The target was a nucleotide kinase.

Target sequence: MENKYEYVNHPSHYTAGGVEAIDVIEAWDLNFNLGSVVKYISRAGKKPSGSLDKDHKQLEDLKKALWYMNREVERLAKLVDKSK

Starting binder sequence: MSSEEQIKALAMLLKIMLKALKKGASLEEAFKEFLEIVKKEKERRKKKSPKETFAEAIKDLKELKKKYD

The predicted pose of the binder on its target:
Amino acid sequence: MENKYEYVNHPSHYTAGGVEAIDVIEAWDLNFNLGSVVKYISRAGKKPSGSLDKDHKQLEDLKKALWYMNREVERLAKLVDKSK
Amino acid sequence: MSSEEQIKALAMLLKIMLKALKKGASLEEAFKEFLEIVKKEKERRKKKSPKETFAEAIKDLKELKKKYD
């Protein structure tokens, strides 16, 4: 199975310079889930547009960001349940 | 910055990006615009007490999930 961790996808590949996504992650001290949200949103912003196939690839990345957002929401929901 | 505030801000970013994609607008410019918002919100949060923003973010995420699977 392909490794989905960031070390397989070098930071330079996601951002020419790595500044925009890393700036948010560091400024807000984001955890893995929320850091991944920013990563995939930034990656969608770097992909070309102007065709159905390219728009689909951008949407695919935004859906990945949504997936990690919901994963973090679930993580927090479980913590609230355990505090009962 | 609390986890709830982080989730609200990133849910807003995701909404901005999806709206830009639907309109055929530049996703790169939409992300840059968000960075300016983050900068302004950082200054505002120094003065403002937290509100119940988590429930609002959850509602927004559920709507996005239904819309985009």

All structures and effects described here were predicted by a structural model, so they are plausible but untested by experiment.

## Mutant 1: L18M

We begin with L18M, in the binder's first helix, which was predicted to bind about as well as the starting design. Leucine rested against the target's L62, and methionine did the same. One greasy side chain apparently stood in for another, and the starting design remained the parent, the best design so far.

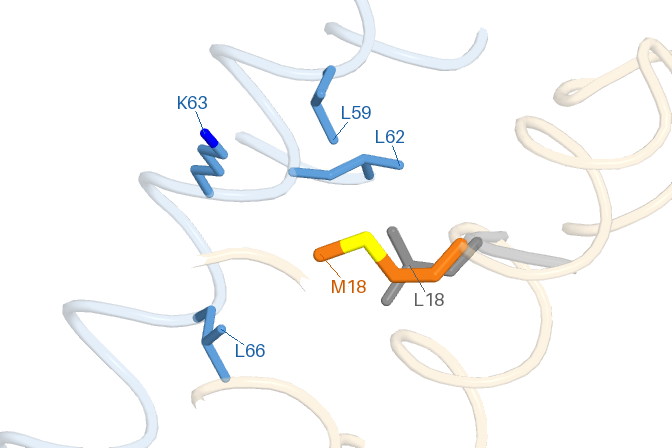
L18M beside target L59, L62, K63 and L66, with the old side chain in gray, the new one in orange and the target's residues in blue. In every panel, a dashed line is a polar contact in that particular model; the description keeps to bonds found in a majority of the models.

## Mutant 2: F34Q

F34Q, in the second helix, was predicted to bind far worse and was dropped. The phenylalanine had lain against the target's W28, pairing aromatic side chains. With glutamine, the binder could not be placed reliably, so we have no new contacts to read. A polar amide was probably a poor substitute for that broad, nonpolar ring.

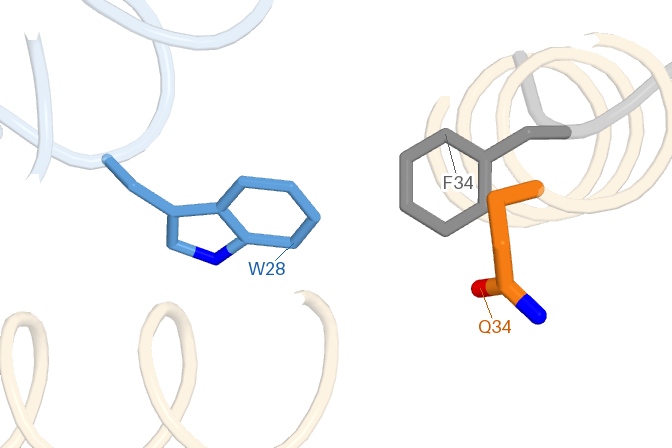
F34Q shown with the target's W28.

## Mutant 3: A11T/E41D

With A11T/E41D, the design was predicted to bind better. Binder position 11, in the first helix, only grazed the target's M69 before and after. In the second helix, E41 had lacked a steady partner, whereas the shorter aspartate touched the target's W28 and formed a hydrogen bond to it. Binder I7 meanwhile lost contact with target E72. The new bond is the likelier explanation, but neither mutation was tested alone. Both went into the new parent.

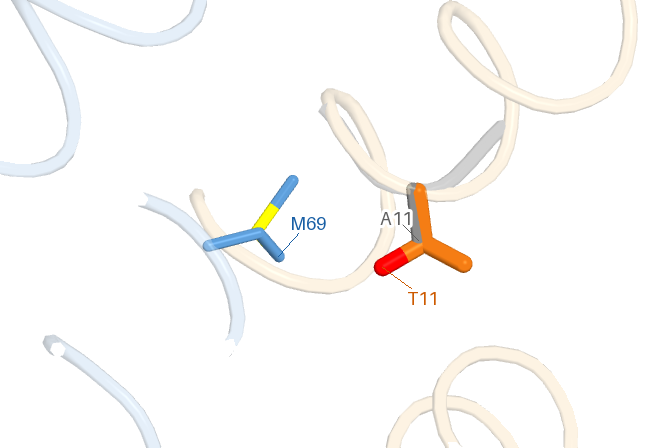
A11T next to the target's M69.

## Mutant 4: L10V

Next came L10V, predicted to bind far worse than this parent. From the first helix, leucine had reached into a hydrophobic patch made of target W28, L30, L34, V37, V38 and M69. Valine, a carbon shorter, lost W28 and V38 from that set. Binder Q6 and I7 picked up contacts nearby, but these apparently could not make up for an underfilled patch. Leucine stayed.

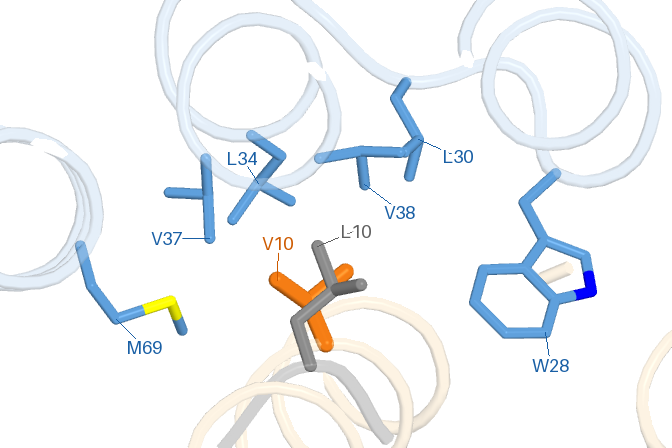
L10V among target W28, L30, L34, V37, V38 and M69.

## Mutant 5: L18M

L18M returned on the current parent, and predicted binding was essentially unchanged. Methionine again took over the contact with target L62, while binder L14 gained one with target A65. So the swap was tolerated in both backgrounds, and it was not kept.

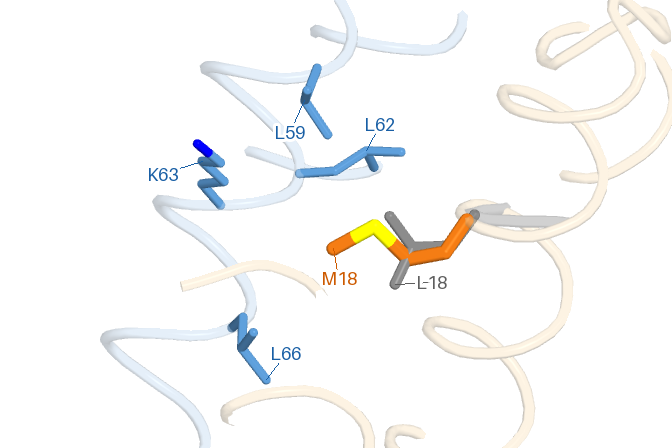
L18M with target L59, L62, K63 and L66 around it.

## Mutant 6: Q6I

The Q6I mutant was predicted to bind worse and was set aside. Early in the first helix, glutamine had hydrogen-bonded to the backbone of target W28 while leaning on target L30 and L34. Isoleucine touched W28 and L30, but gave up L34, and its side chain cannot form a hydrogen bond. That suggests a well-placed polar group was worth more here than extra hydrophobic surface.

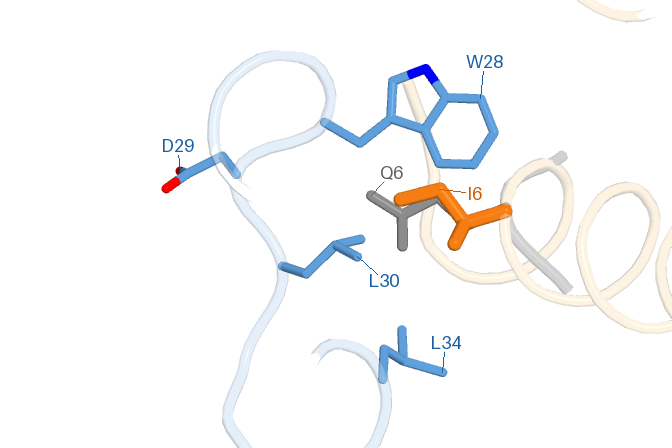
Q6I near target W28, D29, L30 and L34.

## Mutant 7: L13I/K47H

L13I/K47H was predicted to bind better and became the parent. In the first helix, isoleucine met the target's I41 just as leucine had, and in the second, neither residue at position 47 had a lasting contact. Around them the packing shifted: binder L14 traded target I41 for A65, binder F34 reached target I41, and binder L21 left target L62. A subtly better fit is possible, but the contacts don't tell us which mutation mattered.

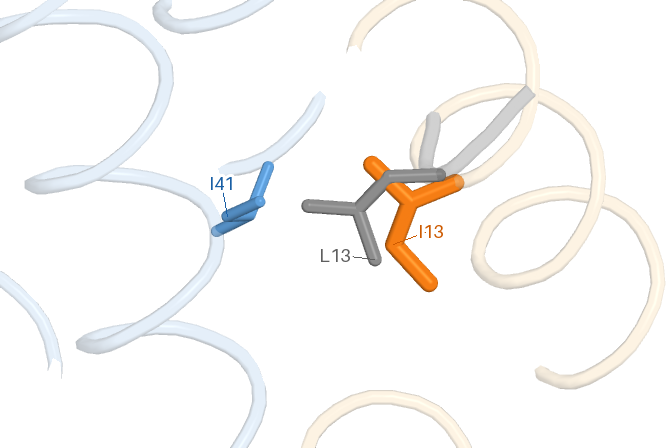
L13I alongside the target's I41.

## Mutant 8: K51E

K51E, a charge reversal in the third helix, was predicted to bind worse. Neither lysine nor glutamate held on to the target, although elsewhere the hydrogen bond from binder D41 to target W28 disappeared. Any effect was presumably indirect, and the contacts leave its cause unsettled. The parent kept its lysine.

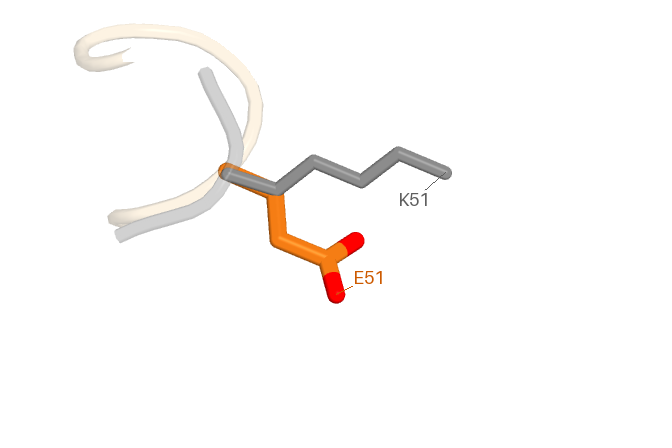
K51E, with no target residue close enough to be drawn.

## Mutant 9: L18M/L21K

Together, L18M/L21K gave a design predicted to bind worse, and neither was retained. Late in the first helix, L21 had lain along target D55, Q58 and L59. Lysine made a salt bridge to D55 and a hydrogen bond to Q58, and touched L62 in place of L59. Binder M18 spanned target L62 and L66, while binder L14 lost L62.

Since L18M alone had been neutral in earlier parents, suspicion falls on the lysine. Its new polar bonds may not have repaid the cost of pulling a charge out of water.

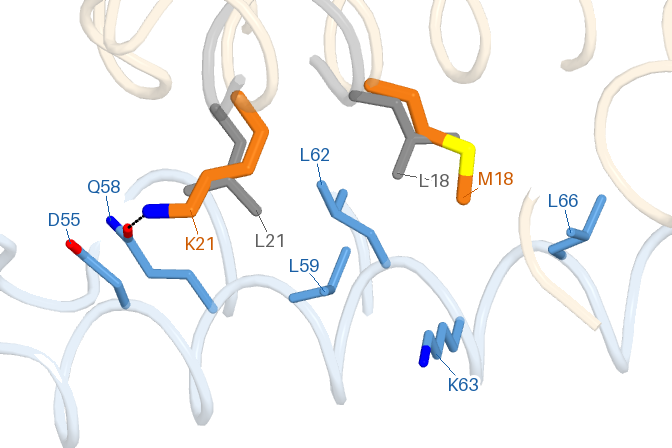
L21K and L18M with target D55, Q58, L59, L62, K63 and L66.

## Mutant 10: M1Y/D41L

M1Y/D41L was predicted to bind far worse and was discarded. Both positions had engaged the target's W28. At the binder's N-terminus, methionine had rested on it, while tyrosine only brushed it and target D29. At binder position 41, leucine touched the tryptophan but could not supply aspartate's hydrogen bond. Either change, or both, could have loosened the modelled hold on W28.

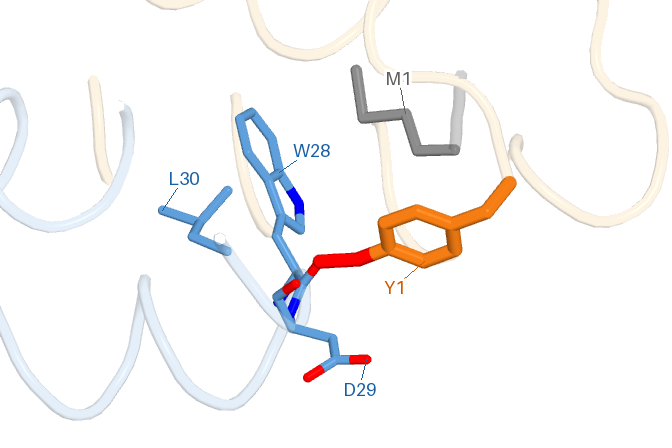
M1Y near target W28, D29 and L30, with the old binder laid onto the new pose.

## Mutant 11: E28S/F34W

For E28S/F34W, both in the second helix, predicted binding hardly moved, and the parent stood. Serine skimmed target G45 as glutamate had. Tryptophan kept phenylalanine's contacts with target V24, W28 and I41, which, set beside F34Q, suggests that this position suited an aromatic ring. Notice that binder D41 lost its hydrogen bond to W28 here too, so that loss did not always come with a penalty.

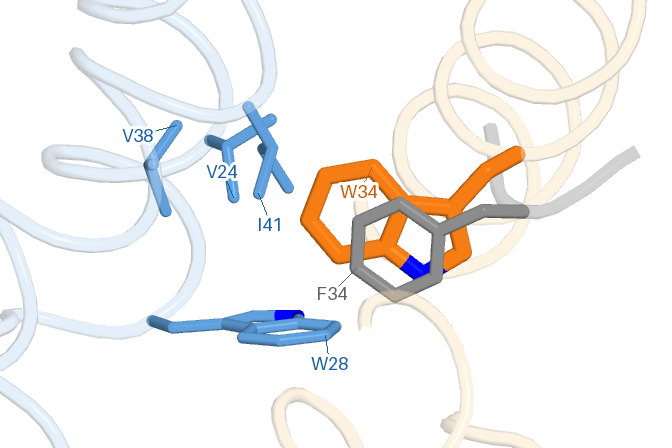
F34W against target V24, W28, V38 and I41.

## Mutant 12: L27F/K65R

The L27F/K65R mutant was predicted to bind far worse and went no further. In the second helix, L27 had sat against target A44 and Q58, and phenylalanine added G45 and L62. Farther along that helix, however, binder F34 lost target V24 and I41, and binder L35 lost target E20. Position 65, in the third helix, stayed at the fringe of the interface. The bulky ring may have nudged the second helix out of place, though the arginine cannot be ruled out.

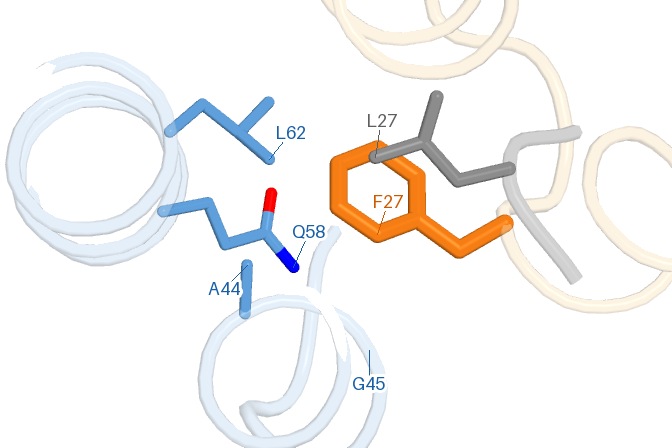
L27F with target A44, G45, Q58 and L62, the old binder laid onto the new pose.

## Mutant 13: Q6I/F31I

Q6I/F31I was predicted to bind far worse, so the parent was unchanged. Isoleucine at binder position 6 again forfeited the bond to the target's W28 backbone. In the second helix, F31 had covered target E20, I41 and S42, whereas isoleucine found no stable contact. Binder A9, F34 and L35 lost contacts too. The drop exceeded that for Q6I alone in an earlier parent, suggesting that F31I added to the damage.

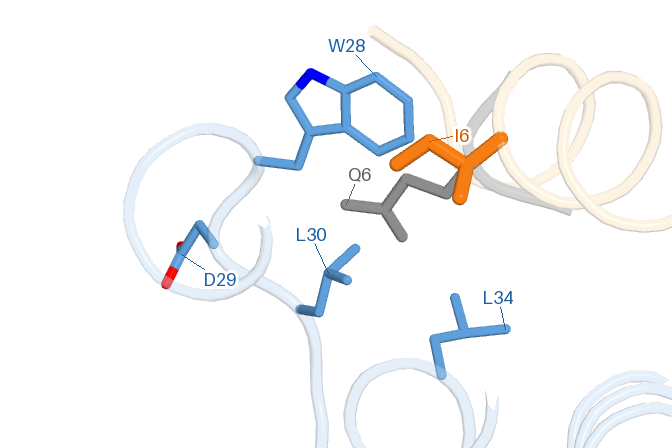
Q6I beside target W28, D29, L30 and L34.

## Mutant 14: A57L

A57L, in the third helix, was predicted to bind far better. Alanine had made no consistent contact, but the longer leucine reached the target's W28. Binder I7 and L14 gained target M69 and I41 respectively, while binder L10 lost target V37, and binder I13 and F34 eased away from I41. The gain probably came from enclosing the tryptophan more fully, with every helix now contributing. This mutant became the parent.

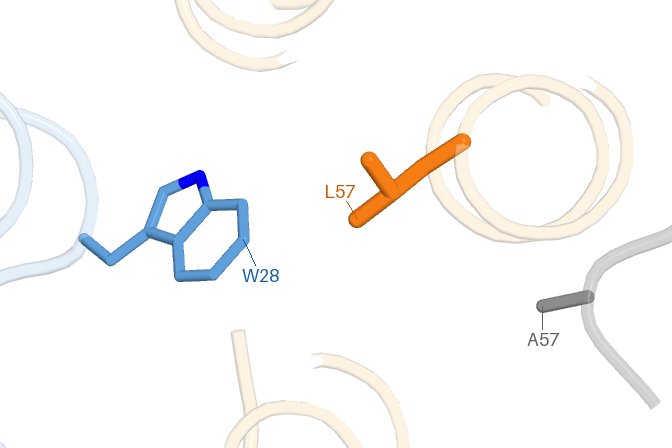
A57L and the target's W28, with the old binder laid onto the new pose.

## Mutant 15: I13F/L27F

With I13F/L27F, the design was predicted to bind far worse, and both mutations were dropped. Binder F13 pressed on target I41, which isoleucine now only grazed, and F27 again spread beyond target A44 and Q58 to G45 and L62. But binder M17 lost target L62, and binder L21 lost target D55. As in the earlier L27F mutant, added bulk seemed to win local contacts at its neighbors' expense.

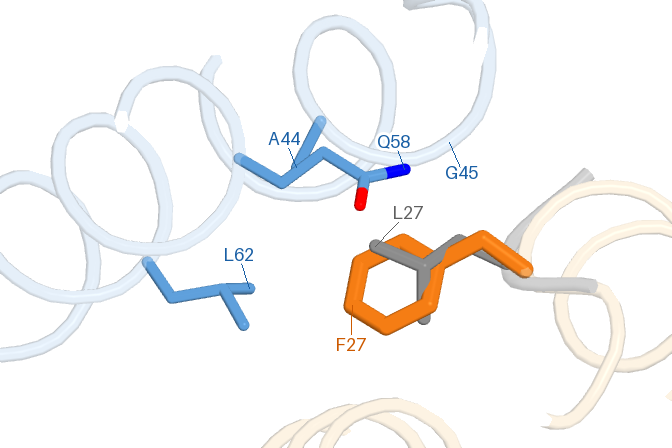
L27F among target A44, G45, Q58 and L62.

## Mutant 16: L10K/E28D

L10K/E28D was predicted to bind far worse and was rejected. Binder L10 had nestled among target W28, L30, L34 and V38, while binder E28 merely skirted target G45. No trustworthy arrangement of the mutant complex emerged. Given how poorly even valine had fared at position 10, a charge in that hydrophobic patch is the likelier cause.

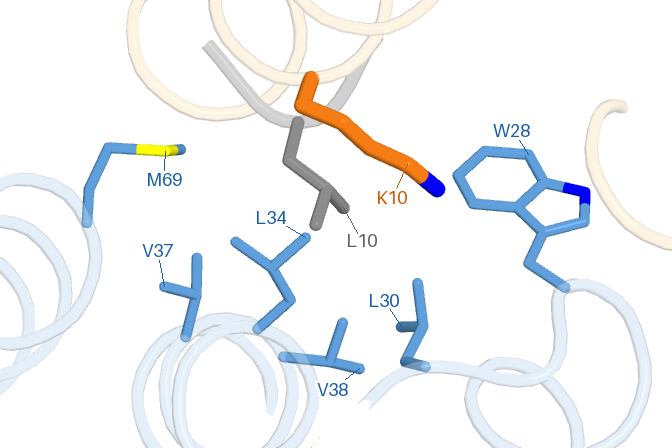
L10K with target W28, L30, L34, V37, V38 and M69, the mutant laid onto the earlier design's pose.

## Mutant 17: E28K

E28K was predicted to bind much like the parent and was not adopted. Lysine, like glutamate, made only glancing contact with target G45. If this edge position could accept a full charge reversal, the mild E28D was probably not what had hurt the previous mutant.

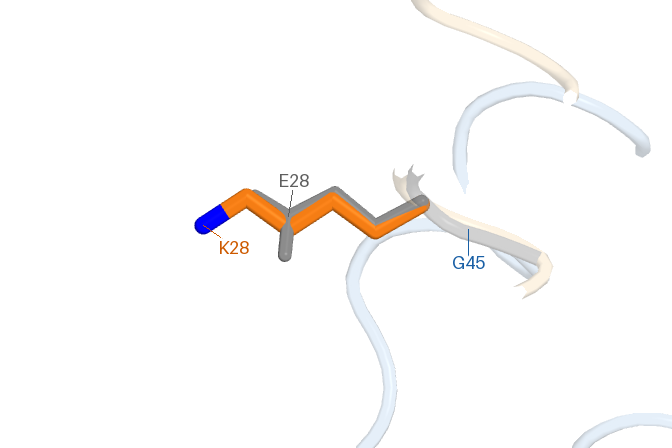
E28K next to the target's G45.

## Mutant 18: M17F/L27P

M17F/L27P was predicted to bind far worse and was left behind. In the first helix, phenylalanine kept methionine's contacts with target I41 and L62, though binder L14 lost L62. Proline only brushed target A44, G45, S49 and Q58, giving up leucine's packing. New contacts, including a backbone hydrogen bond between binder E28 and target G45, did not compensate. Proline may have been too short or may have reshaped the start of the second helix, but crowding by F17 is also possible.

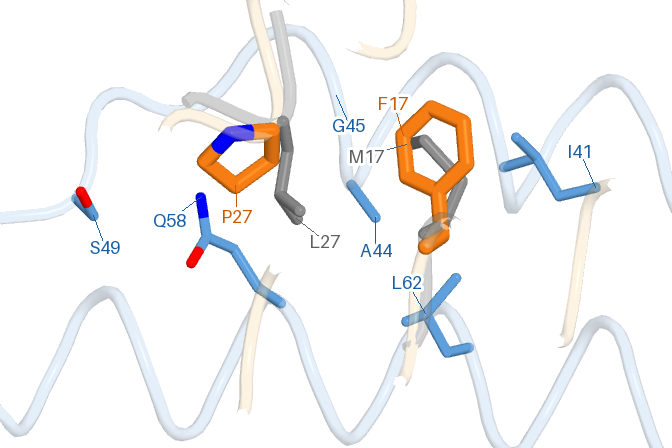
L27P and M17F with target I41, A44, G45, S49, Q58 and L62.

## Mutant 19: F31L

F31L left predicted binding about the same, and the parent was retained. Phenylalanine had touched target I41 and S42, while leucine touched S42 and G45. A ring was thus apparently unnecessary here. Leucine kept a foothold where isoleucine had not, perhaps because it branches farther from the backbone, though the backgrounds differed.

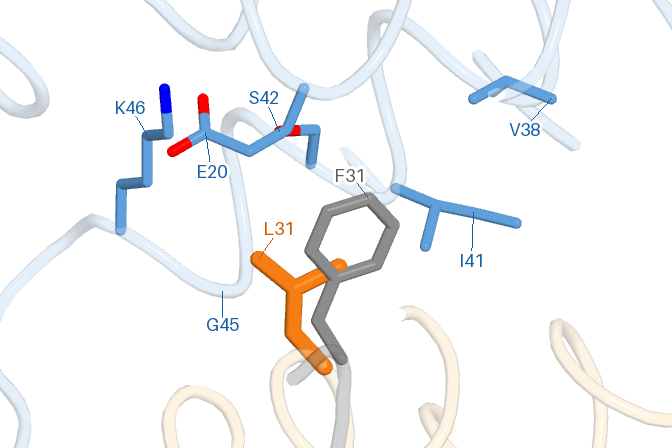
F31L near target E20, V38, I41, S42, G45 and K46.

## What the predictions favored

The best design overall was mutant 14, which carried A11T/L13I/E41D/K47H/A57L. It was predicted to bind far better than the start, and its interface was modelled with confidence.

Final sequence: MSSEEQIKALTMILKIMLKALKKGASLEEAFKEFLEIVKKDKERRKHKSPKETFAELIKDLKELKKKYD

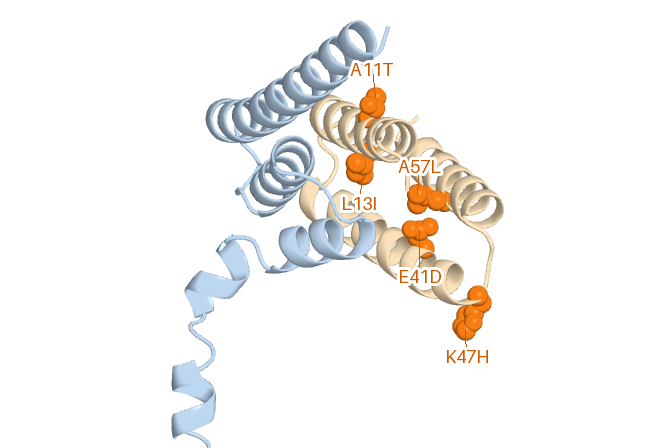
The final complex, with the target in pale blue, the binder in pale orange and side chains that differ from the start as orange spheres.

So what did this target want? Above all, the predictions favored surrounding its W28. Binder M1, A9, L10, F34, V38 and L57 supplied nonpolar surface, with leucine at 57 the only single mutation to bring a gain. Position 34 accepted either phenylalanine or tryptophan. Around this cluster, binder Q6 and D41 hydrogen-bonded to W28, and binder R45 to the backbone of target A27.

Along the target's helices, the predictions favored medium-sized hydrophobic side chains: leucine at binder position 10 against target L30, L34 and V38, and binder L14, M17, L18, L21 and L27 across the surface around target I41, A44, Q58 and L62. There was room for methionine at binder position 18, leucine at 31 and either charge at 28.

They disfavored shortening or charging binder L10, making F34 polar, removing the hydrogen-bonding group of Q6 and, for unclear reasons, reversing the charge of K51. On the less direct evidence of paired mutations, they also argued against lysine at binder position 21, leucine at 41, and phenylalanine or proline at 27. Extra contacts alone were no guarantee of better predicted binding.